User: The target is a single Cache domain-containing protein from Anaeromyxobacter, possibly just one domain of it, and the binder is a 90-residue minibinder.

Target sequence: MKKLLAALGAAFLLAAPAFADERATPADAEALVKNAVAYLKRHGREKAFKEFQKLNGPFVYKDLYVFVNSIEGKTLVHPTDPERIGMDVSKAKDPNGKLYVQERLEIAKTKGSGWQEYGYRNPATNKVETKVSYIERVDDLVIVAGAYKQK

Starting binder: LLEGLTPKQANRMMNAFMFIFQAAAIQQGSPKGAEFYDRVEDARERFHAADPEGQQEVIEEFVEIAREALRVPQFRAELEAAIRRARRQN

Folding the sequences together gives this model.
């Protein structure tokens, strides 16, 4: 076997880290939520929701996006699943049967902020993956962003 | 690195810069982060309000902001990565 083909294979595998650079970390997700909360407080709900919905806007970073539930479990903003907007998702289950929205609302109601893990479709891969999401409540709003685990 | 930006590339860079600077301002208490965030946010607002000629002028202003920020060691690595990322996407 030629050493050149092995070297090209290694170079191609080294190019694979470009895919890892496109995945956000949980720290990125927390930063994005804190940015979104600050923007919401500065500019008001109407302007903030419009910006959060923009797939080419400042609230999409790497593979992250911001979505919003009401404290009652209604989806108010979801840039990658806009068909959910207006739906009560409080009884939604992930593929393992986890009532992840109820967990989210409980964190928001009792702690105001926190983390959760659940299965969700990754719009970049169109596969169900484990999502690690940071949650922060502002009044009757629950602001969320999640990173997709790499393993 | 910053030469020949298309409007799409400039938009992606401004959005990424806003994320980076705001995170530094909020989580690290960075005064430079807060300053650069306000300047880029203002430029972005003017960029989206402008016609094509006005957009080119705003891109030039943003490039100057980016050059200043790239000289701040705190931001250099993350901003360079964001620039490369914005230029990779069509």
């Amino acid at each position: 076997m030629k050493k050149l083909l092995a070297a090209l294979g290694a170079a191609f595998l080294l190019a694979a880290p470009a895919f890892a650079d496109e995945r956000a970390t949980p720290a990125d997700a927390e930063a994005l939520v804190k940015n979104a909360v600050a923007y919401l407080k500065r500019h008001g709900r109407e302007k903030a929701f419009k910006e959060f919905q923009k797939l080419n806007g400042p609230f999409v970073y790497k593979d992250l996006y911001v979505f919003v539930n009401s404290i009652e479990g209604k989806t108010l903003v979801h840039p990658t699943d806009p068909e959910r907007i207006g739906m009560d998702v409080s009884k939604a289950k992930d593929p393992n049967g986890k009532l992840y929205v109820q967990e989210r609302l409980e964190i928001a109601k009792t702690k105001g902020s926190g983390w959760q893990e659940y299965g969700y479709r990754n719009p970049a891969t169109n596969k169900v993956e484990t999502k690690v999401s940071y949650i922060e409540r502002v009044d009757d709003l629950v602001i969320v962003a999640g990173a997709y685990k790499q393993k | 690195l910053l030469e020949g930006l298309t409007p799409k590339q400039a938009n992606r860079m401004m959005n990424a810069f806003m994320f980076i600077f705001q995170a530094a301002a909020i989580q690290q208490g960075s005064p430079k982060g807060a300053e650069f965030y306000d300047r880029v946010e203002d430029a972005r607002e003017r960029f989206h309000a402008a016609d094509p000629e006005g957009q080119q002028e705003v891109i030039e202003e943003f490039v100057e902001i980016a050059r200043e920020a790239l000289r701040v060691p705190q931001f250099r690595a993350e901003l360079e990565a964001a620039i490369r990322r914005a230029r990779r996407q069509n």

Where do they meet?

Model: The site spans a helical stretch of the target from Asp28 to Glu51 and loop residues including Asn56, Pro58 and Tyr61. The binder faces it mainly with its first and second helices. Every structure and outcome here is a model's prediction, plausible but not measured.

User: The first step swaps a residue in the binder's fourth helix, E78R. What happens?

Model: Predicted affinity is about the same. Glu78 only grazes the target's Tyr61, whereas Arg78 hydrogen-bonds to it. That bond brings no evident benefit, and the starting design remains the running best.

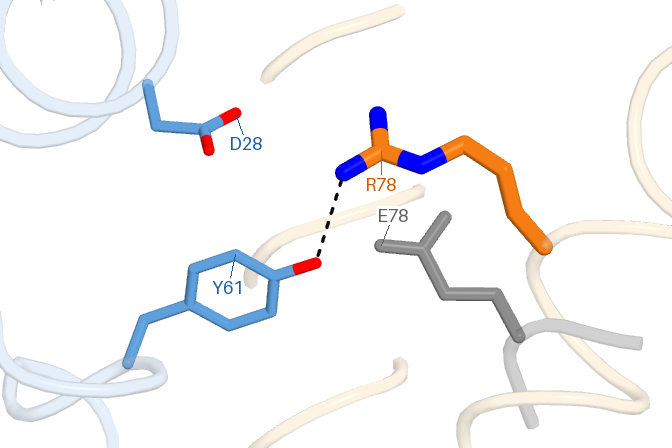
E78R near the target's Asp28 and Tyr61, with the old side chain gray, the new one orange and target residues blue. In every panel, a dashed line is a polar contact in that particular model; the text goes by what most predictions agree on, which may be fewer bonds.

User: And E41Y, in the second helix?

Model: Computed binding goes down sharply. Glu41 forms a salt bridge with the target's Arg42 and a hydrogen bond to its His43. Tyr41 instead rests against the target's Tyr39 and His43. Aromatic packing seems a poor substitute for a negative charge beside that arginine.

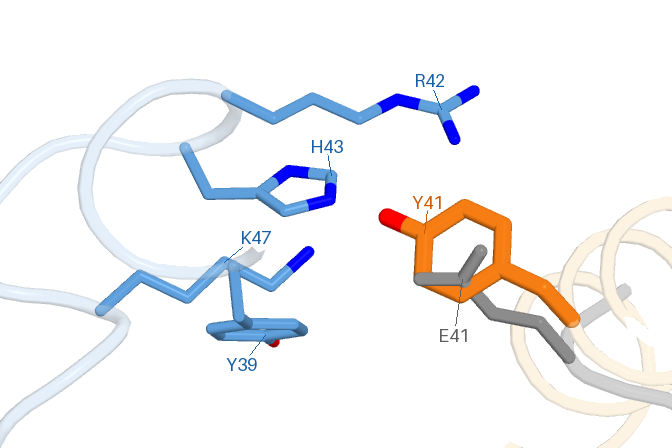
E41Y with the target's Tyr39, Arg42, His43 and Lys47.

User: What about Q22T+E45W?

Model: The pair is predicted to be very harmful. Originally Gln22, in the first helix, lies against the target's Asn35, and Glu45, in the second, pairs with its Lys47. Afterwards the binder cannot be placed reliably. Tryptophan cannot keep that salt bridge, but either swap could be responsible.

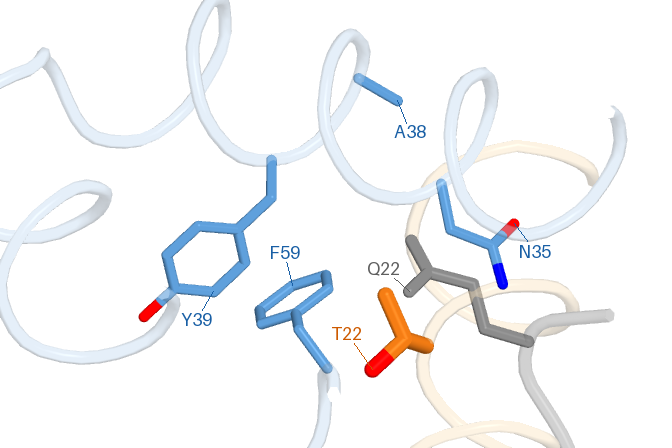
Q22T with the target's Asn35, Ala38, Tyr39 and Phe59.

User: How does A23T+Y37D fare, with a swap in each of those helices?

Model: The modelled interaction gets weaker. Ala23 just brushes the target's Ala31 and Asn35, while Thr23 hydrogen-bonds to Asn35. Tyr37 skims the target's Tyr39 and Arg42, and Asp37 finds no lasting partner. The binder's Asn15 gains a bond to the target's Gly57 backbone, but its Phe19 loses a backbone bond to Asn35 and its Ile26 leaves the target's Lys34. Those losses may outweigh the gains.

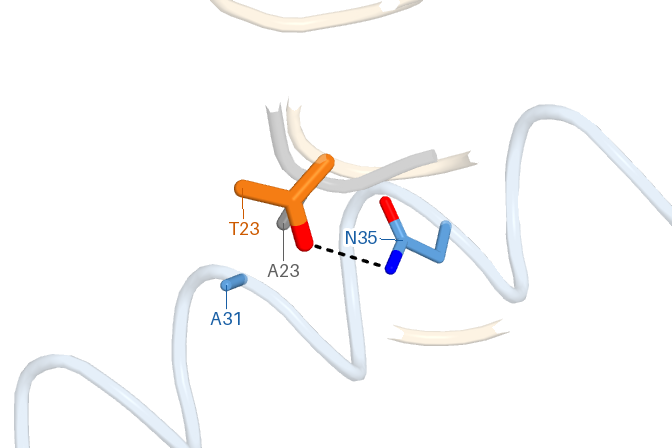
A23T with the target's Ala31 and Asn35.

User: Next is E45V+R85K.

Model: Predicted affinity is much lower. Val45 gives up the salt bridge to the target's Lys47, and the binder's Glu41 also loses its bridge to Arg42. In the fourth helix, position 85 trades a faint contact with the target's Glu22 for faint ones with Asp21 and Lys62. The lost charge pairs are the likelier cause, though the swaps are not separated.

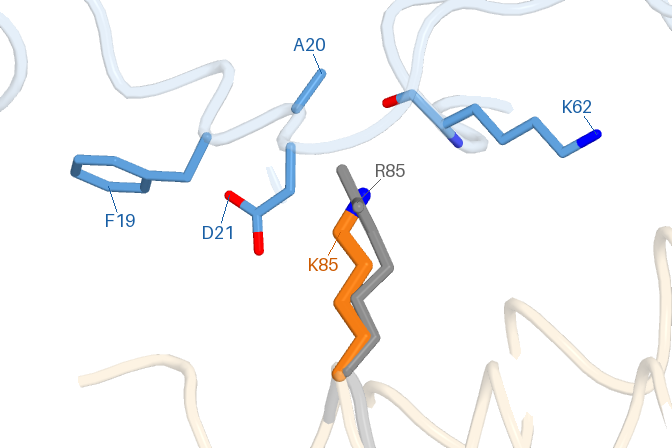
R85K with the target's Phe19, Ala20, Asp21 and Lys62, the old binder laid onto the new pose.

User: What does Q22K+A23G do?

Model: It makes the modelled interaction far weaker. Both original residues sit by the target's Asn35, and the variant has no dependable docked position to inspect. Lysine adds a charge and glycine can loosen a helix, but neither can be singled out.

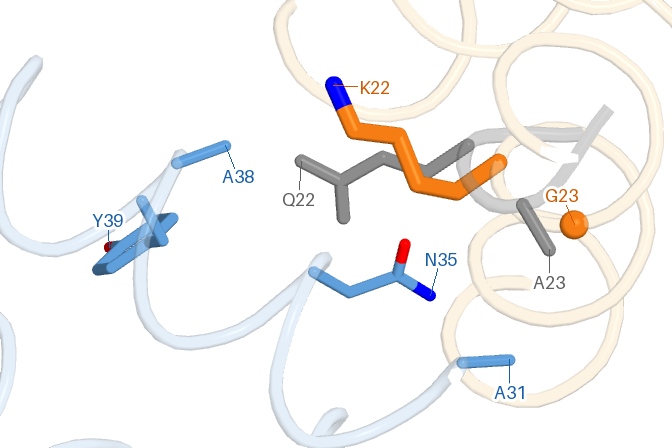
Q22K+A23G with the target's Ala31, Asn35, Ala38 and Tyr39.

User: And I26V+E41K?

Model: Computed binding drops steeply, and the placement is again uncertain. Valine shortens a first-helix side chain that leans on the target's Lys34. Lysine puts a positive charge where Glu41 paired with the target's Arg42. Repulsion would fit the E41Y result, although valine may contribute.

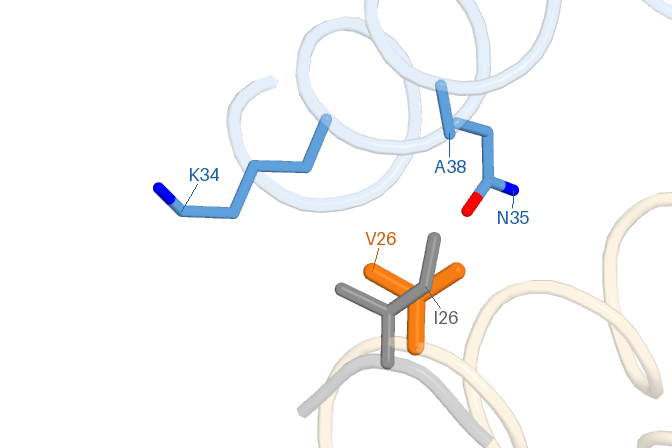
I26V with the target's Lys34, Asn35 and Ala38.

User: How about R44L+R85D?

Model: This step is predicted to be strongly harmful. Arg44, in the second helix, bridges to the target's Glu51 and lies against Pro58, though close to the like-charged Lys54. Leu44 keeps only the proline contact, and Asp85 brings a negative charge near the target's Glu22. The binder's Asn15 and Phe19 gain contacts, but Ile26 loses the target's Lys34 and Glu41 loses its Arg42 bridge. Poorer charge matching may be the cost.

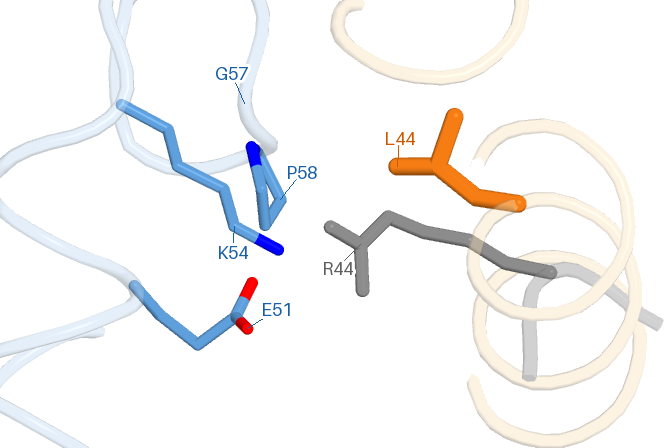
R44L with the target's Glu51, Lys54, Gly57 and Pro58.

User: What comes of L1M+A23R?

Model: Computed binding goes up, and this becomes the running best. Arg23 settles against the target's Ala31, which Ala23 scarcely reached, and the binder's Gln22 gains a hydrogen bond to the backbone of the target's Asn35. Residue 1, in the terminal loop, has no persistent target contact either way. Arginine's long stem therefore looks like the contributor, though it is not tried alone.

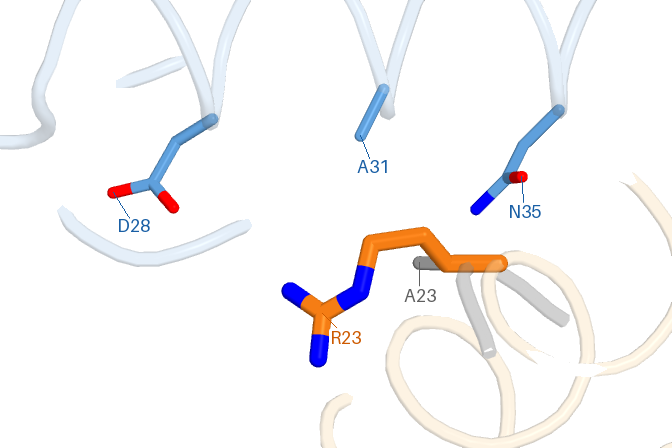
A23R with the target's Asp28, Ala31 and Asn35.

User: On that background, what about N11D+I26Y?

Model: Predicted affinity is far lower, with no trustworthy arrangement of the complex. Asn11, in the first helix, hydrogen-bonds to the backbone of the target's Asn56, and Ile26 fits against its Lys34 and Asn35. Aspartate lacks asparagine's donor group and tyrosine is much bulkier than isoleucine, so either might upset the fit.

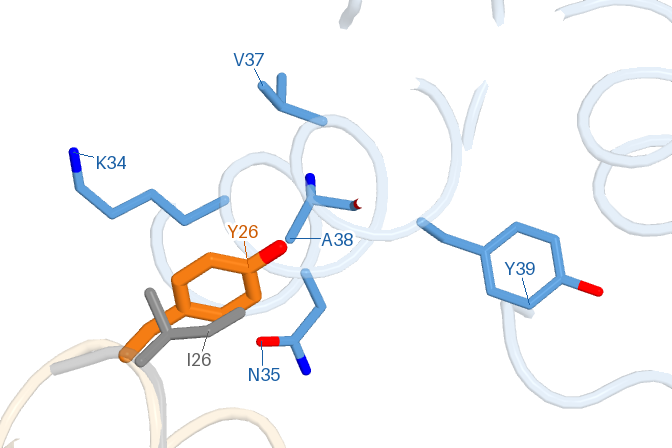
I26Y with the target's Lys34, Asn35, Val37, Ala38 and Tyr39, the variant laid onto the earlier design's pose.

User: And R44Y+H48Q, both in the second helix?

Model: The modelled interaction gets stronger, so both swaps join the running best. Tyr44 keeps the contact with the target's Pro58, giving up the Glu51 salt bridge but also the positive charge near Lys54. Gln48 lightly meets Lys54, where His48 had no regular partner. Relief of repulsion alone is a doubtful explanation, since leucine also removed that charge. The ring may suit proline better, or Gln48 may help.

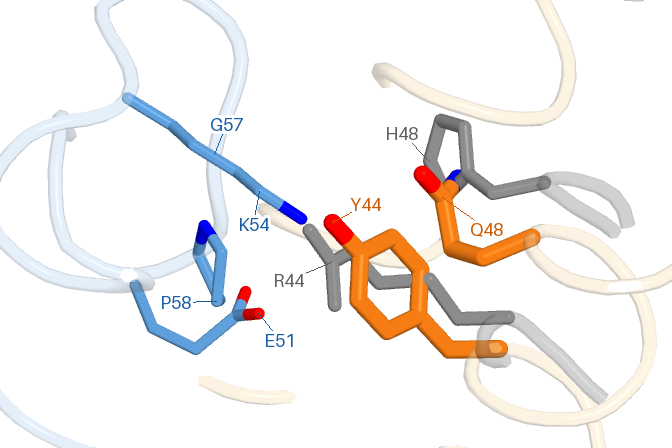
R44Y+H48Q with the target's Glu51, Lys54, Gly57 and Pro58.

User: What is the effect of F21L+R67E, in the first and third helices?

Model: Computed binding goes down a long way. Neither position holds a contact with the target before or after, yet the binder's Gln22 and Ile26 both lose interactions with the target's Asn35. Direct contacts don't explain this; a disturbance of the binder's own fold is one possibility.

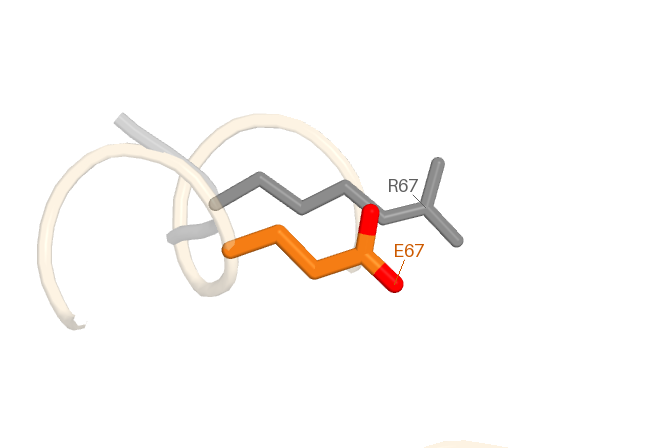
R67E, with no target residue close enough to be drawn.

User: Then M18V+I26H, both in the first helix?

Model: Together they are predicted to be very harmful. Met18 covers the target's Pro58, and Ile26 sits against its Asn35 and Ala38. With a shorter valine and a more polar histidine, the docking becomes unreliable. Both hydrophobic contacts may suffer, but their shares are unknown.

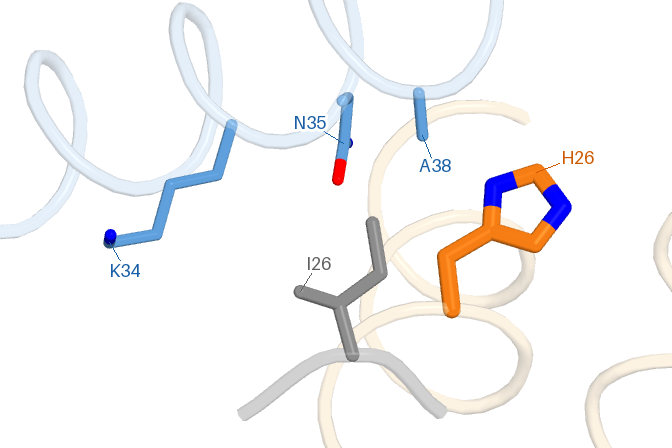
I26H with the target's Lys34, Asn35 and Ala38.

User: What about F19N+Q22S?

Model: Predicted affinity is much lower, and no convincing complex emerges. Phe19 nestles among the target's Ala31, Leu32 and Tyr61, while Gln22 bonds to the backbone of its Asn35. A small polar asparagine is unlikely to fill the ring's hydrophobic place, although this step cannot separate that from the serine's effect.

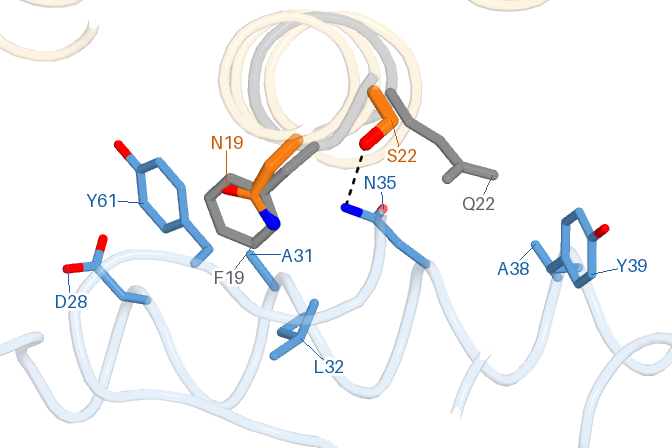
F19N+Q22S with the target's Asp28, Ala31, Leu32, Asn35, Ala38, Tyr39 and Tyr61.

User: And Q22G alone?

Model: The swap is predicted to be helpful and is kept in the running best. Gly22 loses glutamine's hydrogen bond and only grazes the target's Asn35. However, the binder's Arg23 gains a backbone hydrogen bond with Asn35, and its Tyr44 now touches and hydrogen-bonds to the target's Glu51. Removing the side chain may let the binder seat better. Threonine, lysine and serine each came with another swap, so their own effects remain unclear.

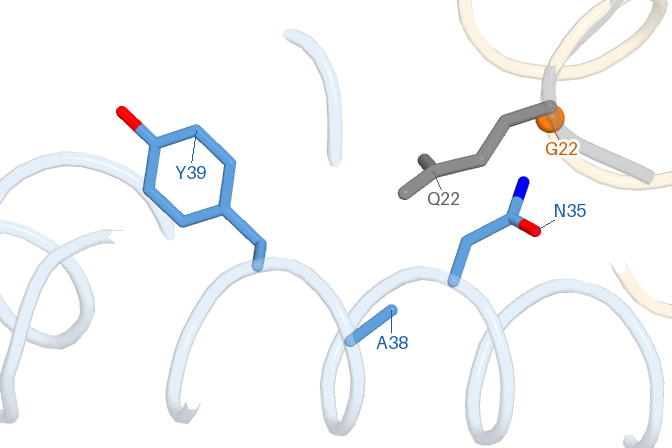
Q22G with the target's Asn35, Ala38 and Tyr39.

User: How does Y44H compare?

Model: The modelled interaction gets weaker. Tyr44 engages the target's Glu51 and Pro58, whereas His44 loses the glutamate and hardly reaches the proline. The binder's Gln48 gains a hydrogen bond to the target's Lys54, evidently without compensating. The smaller ring seems too short to serve both partners.

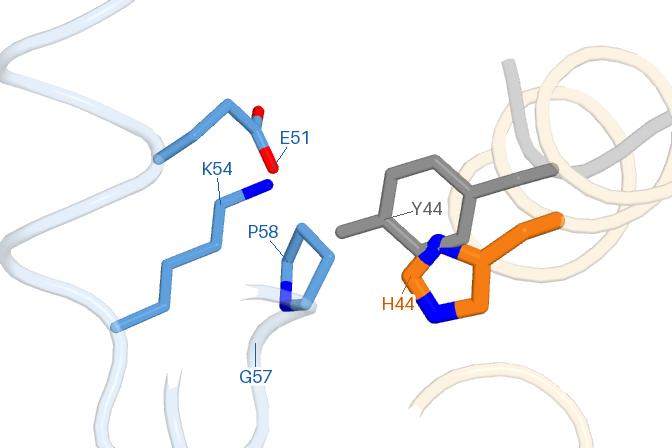
Y44H with the target's Glu51, Lys54, Gly57 and Pro58.

User: And Q27V+Y44F?

Model: Computed binding falls sharply. Phe44 stays against the target's Pro58 but, lacking a hydroxyl, loses Glu51. In the first helix, Val27 keeps glutamine's contact with the target's Ala31 but not with Lys34. The binder's Arg23 and Ile26 also lose interactions with the target's Asn35, despite new contacts from Ala16 to the target's Tyr61 and Gln48 to its Lys54. The missing hydroxyl fits the histidine result, but valine may share the blame.

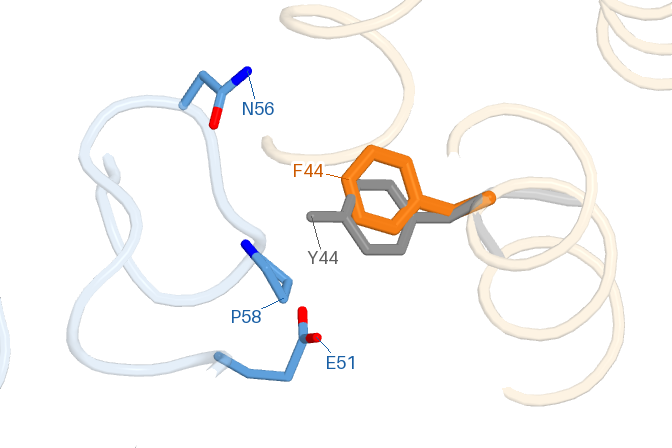
Y44F with the target's Glu51, Asn56 and Pro58, the old binder laid onto the new pose.

User: Which design is best overall?

Model: The one carrying L1M+Q22G+A23R+R44Y+H48Q. Its predicted affinity is far higher than the starting design's, and its interface is modelled with confidence.

Final binder: MLEGLTPKQANRMMNAFMFIFGRAAIQQGSPKGAEFYDRVEDAYERFQAADPEGQQEVIEEFVEIAREALRVPQFRAELEAAIRRARRQN

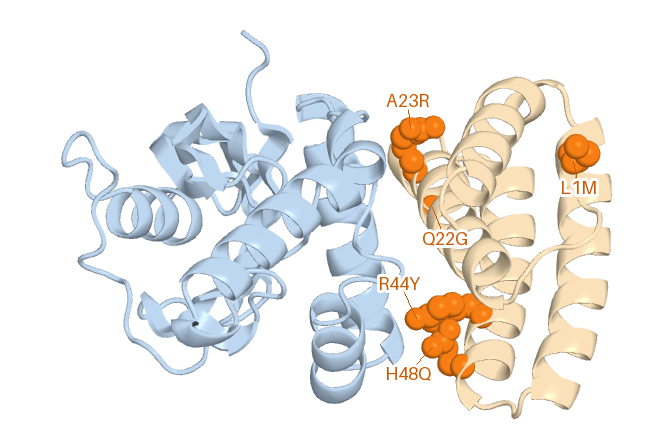
The whole final complex, with the target pale blue, the binder pale orange and side chains that differ from the start as orange spheres.

User: So what does this target want from a binder?

Model: Along the binder's first helix, the predictions favor hydrophobic side chains: Met18 on the target's Pro58, Phe19 among its Ala31, Leu32 and Tyr61, and Ile26 against its Lys34, Asn35 and Ala38. The amides of the binder's Asn11 and Asn15 bond to the target's backbone around Asn56. Glycine suits position 22, and the long Arg23 and Gln27 reach the target's Ala31.

On the second helix, they favor acids, with Asp38 and Glu41 facing the target's Arg42 and Glu45 facing its Lys47. Tyrosine does best at position 44, offering a ring to the target's Pro58 and a hydroxyl to its Glu51.

They disfavor removing or reversing those negative charges, shrinking or polarizing the hydrophobic residues, and assuming that positions away from the interface are free to change. Much of this rests on paired swaps; single swaps directly support Gly22, Glu41 and Tyr44.